Reading a nanobody interface, edit by edit

The target is a DUF3572 domain-containing protein from Rhodobacterales, or possibly one domain of it: MERQDIAQTRALQALGWLAGQDGLLDGFLHMSGASLADLRAQAQEPAFLASVLDFILQQDDWVIDCAQALGVAPQEIVDARAILGGGDLRHWT

The starting binder is a nanobody: QLQLVESGGGLVQAGGSMRLSCAASRNIANYLVGWHRQAPGKQRELVAKIFREFWIYADSVKGRFTISRDNTKNTVYLQMNSLKVEDTAVYYCAALPPKETELYWGQGTQVTVSS

A model of the two together, with the target as the first chain:
Amino acid sequence: MERQDIAQTRALQALGWLAGQDGLLDGFLHMSGASLADLRAQAQEPAFLASVLDFILQQDDWVIDCAQALGVAPQEIVDARAILGGGDLRHWT
Amino acid sequence: QLQLVESGGGLVQAGGSMRLSCAASRNIANYLVGWHRQAPGKQRELVAKIFREFWIYADSVKGRFTISRDNTKNTVYLQMNSLKVEDTAVYYCAALPPKETELYWGQGTQVTVSS
């Protein structure tokens, strides 16, 4: 898979994991202003997928739990976020 | 191991419709499943992917193609409407099992759209 496709896949898998975490999901919806119905509608948007990863990346134990559920190293979550955001330290596009 | 068998391809006139099926040899309810295509002389590209209640489409097919699945039949579908000549390609089903990092691929099915 291309790097962008892999990153999108990781973000989509992370969204699926988050959707199954009742407490964390509520926290994400509150922070983002999204409704539960919006999750489906916005899953195609790179910016939304990036926000999902940003939320998870706030806590090391959330990153570890997500990565374990996905069967990937925690660094792959970090890398996916960087690729979705253009892969730059400074939000270049 | 996991086997994916595509079906439903063939010849169709531009503007027509066609439905592709991807039958899996085991339960794929928790798998990420996608359709990819490769036109002659081009690189393989993503068409659509589905994971649980979430889906993503390539820009070139949005509004025309619909990915869906029937978990009771271990099957993923691609409904293709308003077909164009540029949709001509071999279409591949691909699946990513939980906790794996490499896609499993089907053998592909030819779709030919004639003007």

The site is mostly helical, taking in target residues from D5 to A19 and from L39 to Q44, along with M1 and the region around L70. The nanobody meets it mainly through its CDR2 loop, with further contacts from CDR1 and CDR3. Numbering is sequential along each chain and follows no antibody scheme. Every structure and outcome here is computed, with nothing measured in a lab. Each round compares a variant with the parent, the best design so far.

What happens with L to T at position 96, where the CDR3 leucine only grazes target T9, R10 and Q13? The modelled interaction gets weaker, and the parent stays. The variant has no reliable pose, so a role for leucine in supporting the loop is only a guess.

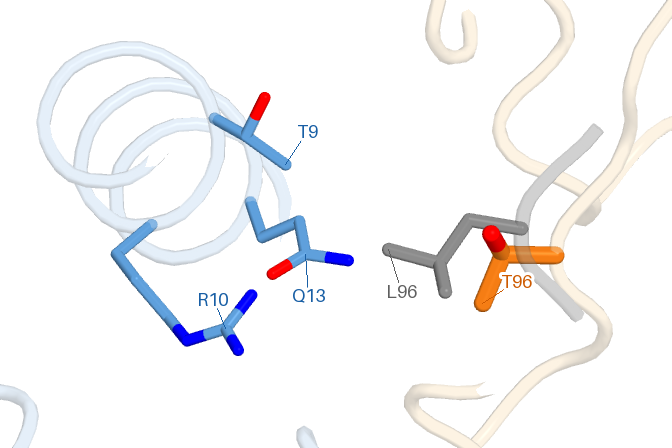
L to T at position 96, with the old side chain gray, the new one orange, and target T9, R10 and Q13 blue. These views use one predicted model apiece and draw its polar contacts as dashes; a bond that most other predictions lack is treated as absent in the text.

Binder F54 in CDR2 lies against target L12, L15, G16, A19, L39 and R40, so how does F to V at position 54 fare? It underperforms in silico and cannot be placed with confidence. Valine is probably too short to span this largely nonpolar patch.

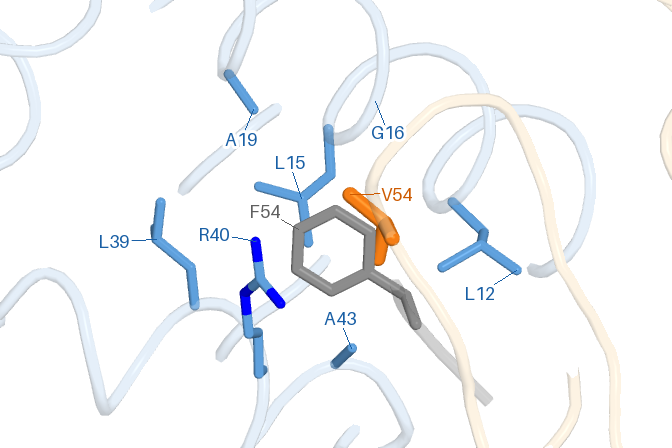
F to V at position 54, among target L12, L15, G16, A19, L39, R40 and A43.

Binder F51 rests on target L12, Q13 and G16, while binder T101 skims target R10, G71 and V72. What comes of pairing F to S at position 51 with T to Q at position 101? The variant is less likely to bind, by the model, and its pose is uncertain. Losing the ring is a plausible cause, but this round cannot separate the edits.

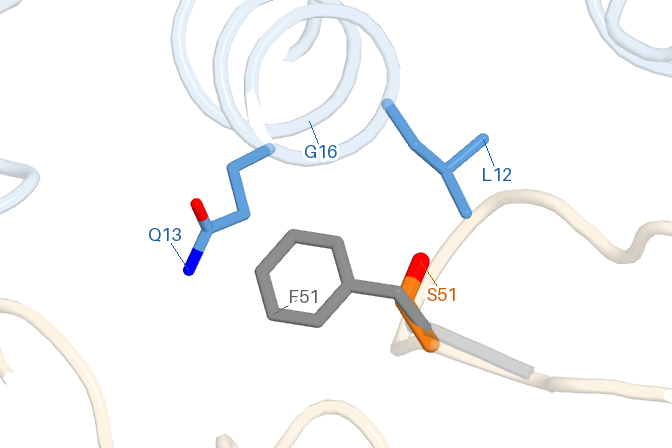
F to S at position 51, overlaid on the parent's pose beside target L12, Q13 and G16.

How about W to A at position 55, where the CDR2 tryptophan leans on target R40? The modelled interaction gets stronger, and this variant becomes the parent. Alanine only brushes target A43 and Q44, but binder E53 now meets target R40 and framework K62 reaches target Q44, while binder K49 leaves target L12. Removing bulk may let the neighbors settle against the target.

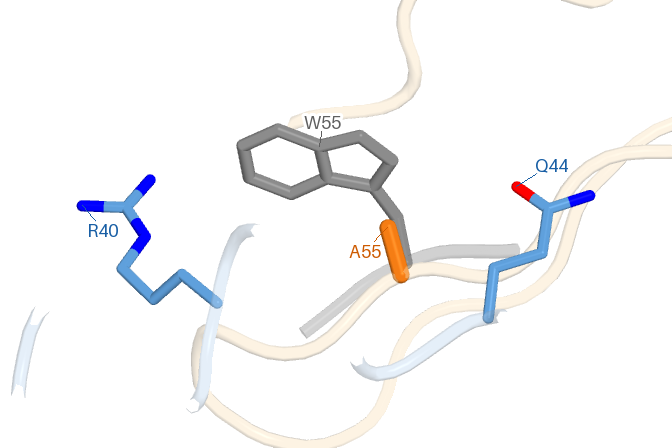
W to A at position 55, with target R40 and Q44.

Binder I56 sits against target Q8, L12 and Q44. What does I to L at position 56 do? The variant underperforms in silico. Leucine touches the same residues, so the contacts do not explain the result, though branching farther from the backbone may alter the fit.

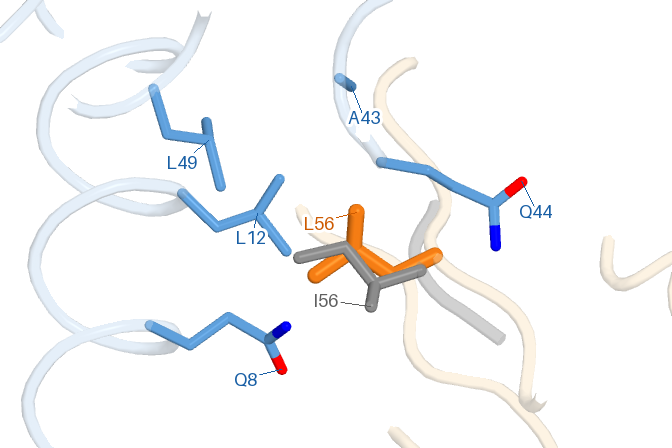
I to L at position 56, near target Q8, L12, A43, Q44 and L49.

With binder A55 just within reach of target A43 and Q44, what follows from A to V at position 55? Binding becomes less likely, by the model. Valine makes the same faint contacts, and binder F54 loses touch with target A19. A branched side chain here may nudge the neighboring ring out of place.

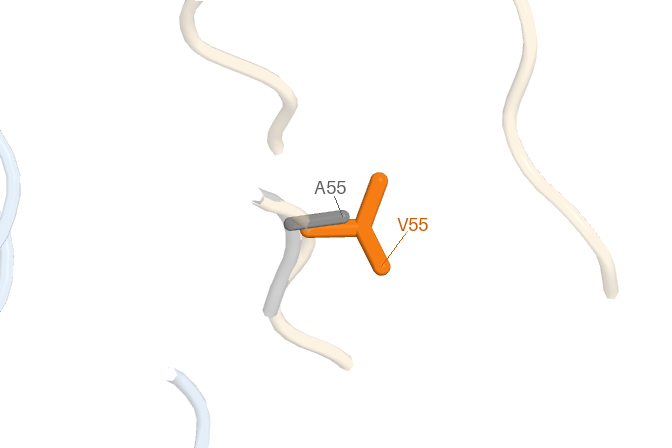
A to V at position 55, with no target residue near enough to draw.

Binder K49 hydrogen-bonds to target Q8 and T9 and to the backbone of target D5, and also lies along that Q8. How does K to N at position 49 turn out? The modelled interaction gets far weaker, with no dependable pose. Asparagine can form hydrogen bonds too, but it is uncharged and probably too short to reach these partners.

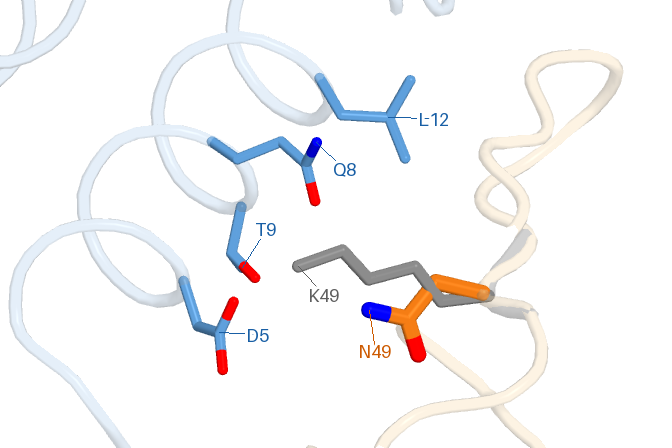
K to N at position 49, overlaid on the parent's pose with target D5, Q8, T9 and L12.

Binder E53 touches target R40, and the backbone of binder Y57 hydrogen-bonds to target Q44. What if E to Y at position 53 comes with Y to L at position 57? The pair underperforms in silico. Both contacts survive, and binder Y53 adds a backbone hydrogen bond to target R40. Losing a negative charge beside arginine might be the cost, though either edit could be responsible.

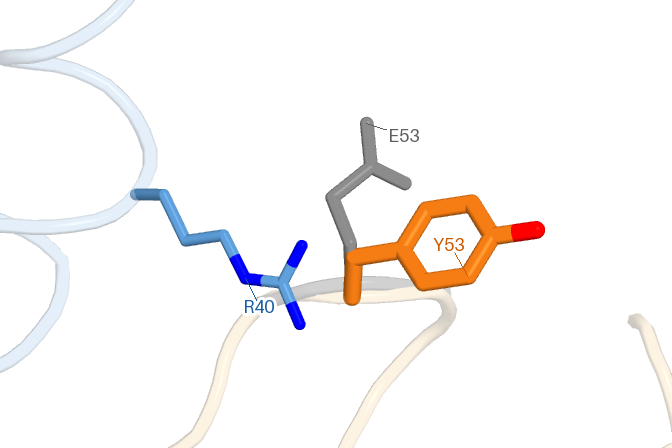
E to Y at position 53, beside target R40.

Returning to the isoleucine that meets target Q8, L12 and Q44, what is the effect of I to M at position 56? By the model, this variant is far less likely to bind. No trustworthy pose emerges, but a longer, more flexible chain may fit poorly where compact isoleucine sits.

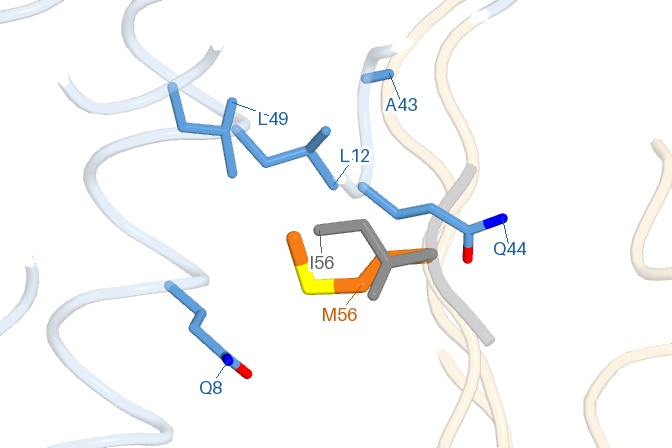
I to M at position 56, with target Q8, L12, A43, Q44 and L49.

In CDR3, binder K99 touches target G71 and shares a backbone-to-backbone hydrogen bond with target L70. How does K to L at position 99 do alongside I to V at position 56, the contact to target Q8, L12 and Q44? The modelled interaction weakens. Valine keeps those partners and leucine still meets target G71, but the backbone bond is gone. Either that loss or valine's smaller volume could account for it.

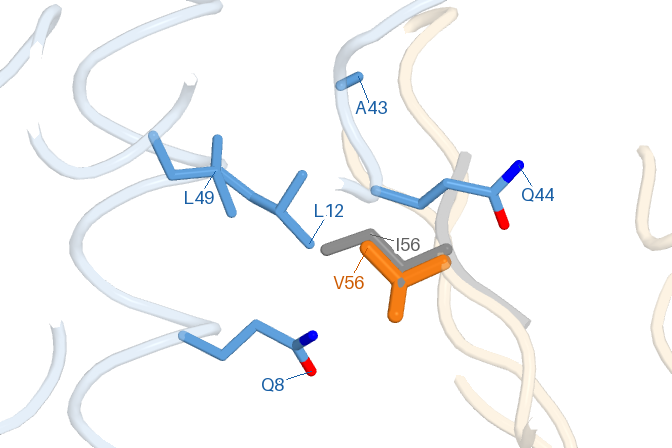
I to V at position 56, with target Q8, L12, A43, Q44 and L49.

What about L to D at position 32, where the CDR1 leucine rests on target T9? It underperforms by a wide margin in silico, and its placement is unreliable. A likely reason is the cost of partly burying a charge where a nonpolar side chain sat.

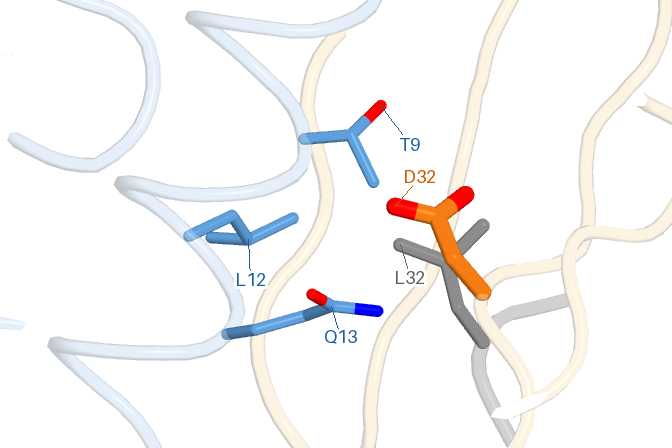
L to D at position 32, near target T9, L12 and Q13.

Binder Y57 bonds through its backbone to target Q44, and binder K99 engages target L70 and G71. Where do Y to F at position 57 and K to A at position 99 lead? The variant performs about the same in silico, so the parent is kept. Phenylalanine only grazes target Q44, alanine keeps target G71 without the backbone bond, and binder K49 loses its bond to target D5. New CDR3 contacts may compensate: binder L96 meets target M1, binder T101 meets target I6, and the backbone of binder E100 bonds to target R10.

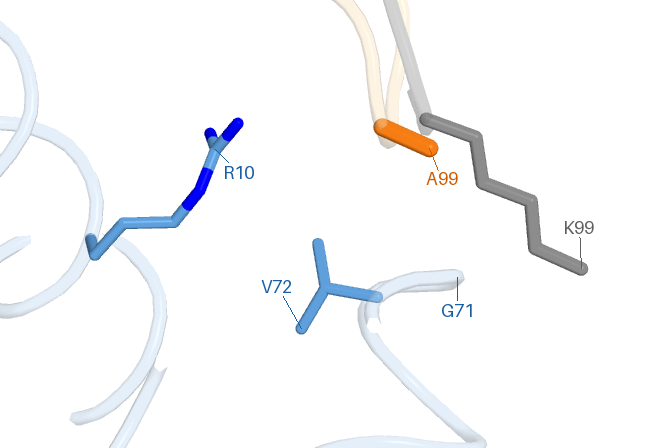
K to A at position 99, with the parent overlaid on the new pose beside target R10, G71 and V72.

Back at the leucine on target T9, what does L to V at position 32 bring? This variant outperforms the parent in silico and replaces it. Valine touches both T9 and Q13 on the target, suggesting that a compact nonpolar group suits this helix face. The gain comes even though binder F54 leaves target L12 and the backbone bonds from binder Y57 and K99 disappear.

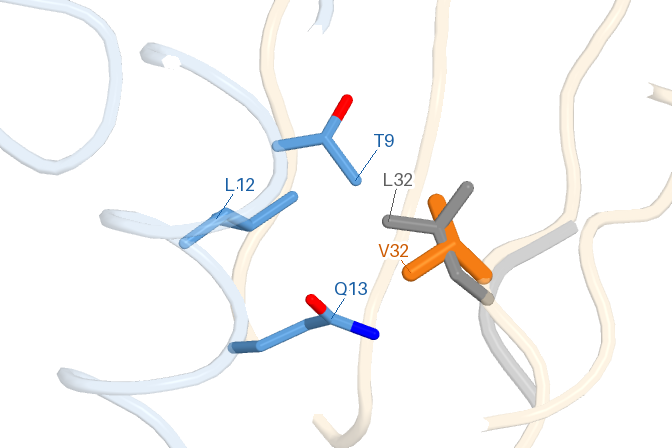
L to V at position 32, near target T9, L12 and Q13.

The ring of binder F51 covers target L12, Q13 and G16, so how does F to Q at position 51 compare? The modelled interaction gets much weaker. Glutamine retains only target L12, although binder Y57 regains its bond to target Q44. Glycine leaves an open spot on a helix, which a flat ring probably covers better than a polar chain can.

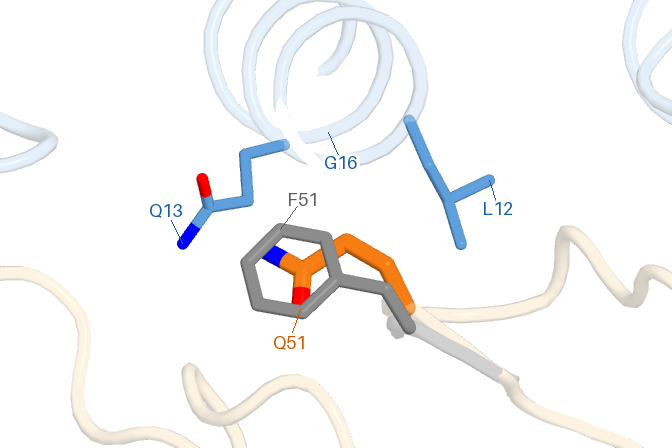
F to Q at position 51, against target L12, Q13 and G16.

With binder V32 in place and isoleucine still on target Q8, L12 and Q44, how does I to L at position 56 fare now? Once again it underperforms in silico. Leucine adds target A43 and L49, binder Y57 leans on target Q44, and binder K49 shifts its packing from target Q8 to L12. Shape seems to matter more here than the breadth of contact.

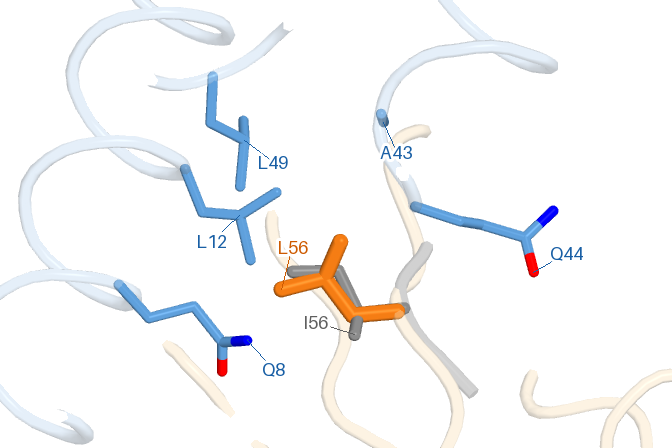
I to L at position 56, among target Q8, L12, A43, Q44 and L49.

Binder A55 lightly touches target A43 and Q44, and binder K99 rests on target G71. What results from A to S at position 55 with K to G at position 99? The variant is more likely to bind, by the model, and both edits carry forward. Serine keeps the same light contacts, while glycine trades the contact with target G71 for the backbone bond to target L70. Binder Y57 bonds to target Q44 again, and binder T101 meets target I6. Glycine's flexibility may help CDR3 settle, but neither edit can be credited alone.

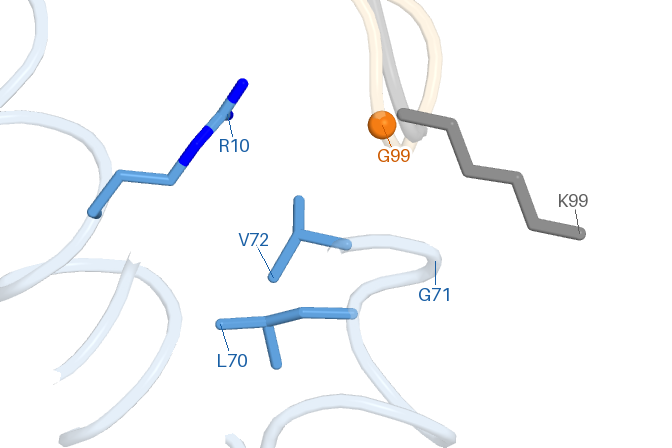
K to G at position 99, with target R10, L70, G71 and V72.

Binder F54 now contacts target L15, G16, A19, L39, R40 and A43. What happens with F to P at position 54? The modelled interaction becomes far weaker, leaving no credible pose. Proline removes the aromatic surface and constrains the backbone, and both may hurt.

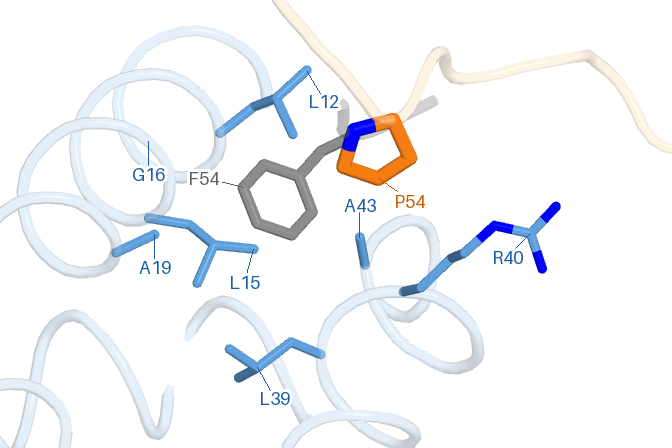
F to P at position 54, among target L12, L15, G16, A19, L39, R40 and A43.

How does Y to E at position 57 play out, given the tyrosine's backbone bond to target Q44? Predicted binding is essentially unchanged, and the parent stays. Glutamate keeps that bond and adds one from its side chain, and the backbone of binder S55 also bonds to target Q44. Binder I56 and K62 lose contact with that glutamine, so the changes may cancel.

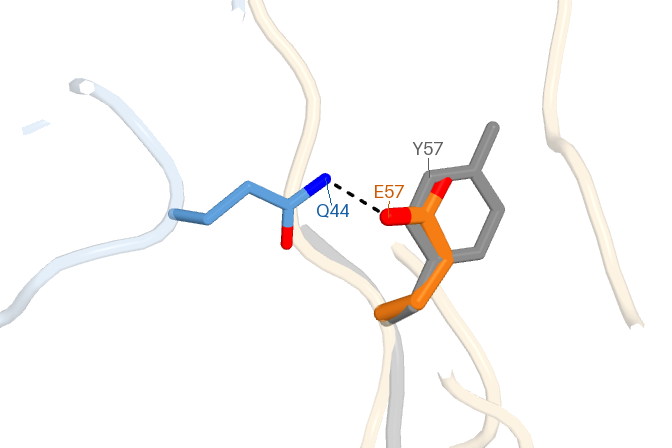
Y to E at position 57, beside target Q44.

The best design overall carries L to V at position 32, W to S at position 55 and K to G at position 99, and far outperforms the start in silico, with a confidently predicted interface: QLQLVESGGGLVQAGGSMRLSCAASRNIANYVVGWHRQAPGKQRELVAKIFREFSIYADSVKGRFTISRDNTKNTVYLQMNSLKVEDTAVYYCAALPPGETELYWGQGTQVTVSS

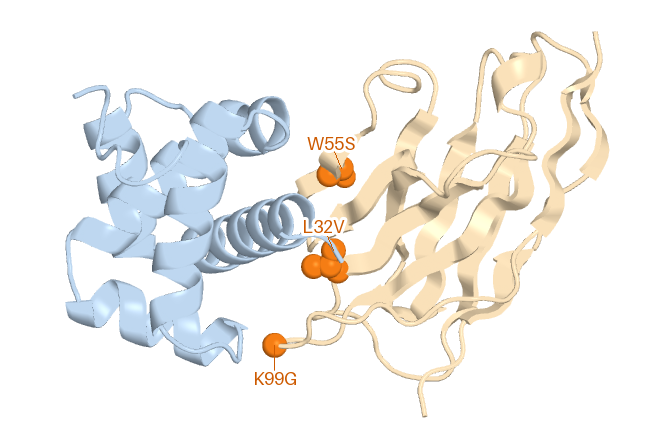
The final complex, with the target pale blue, the binder pale orange, and side chains that differ from the start as orange spheres.

Against this target, the predictions favor an interface carried by CDR2. Binder K49 supplies a long hydrogen-bond donor for target Q8 and T9. Aromatic rings at binder positions 51 and 54 cover the helical surface around target G16, and isoleucine at position 56 suits target Q8, L12 and Q44 better than leucine or methionine does.

Around that core, the predictions favor compact, nonpolar valine at binder position 32, leucine over threonine at 96, and a small, unbranched residue at 55, with serine there and glycine at 99 supported only as a pair. Position 57 bonds through its backbone and tolerates glutamate. The choices to avoid, by the model, are aspartate at binder position 32, a short neutral replacement for the lysine at 49, bulk at 55, and loss of either ring at 51 or 54.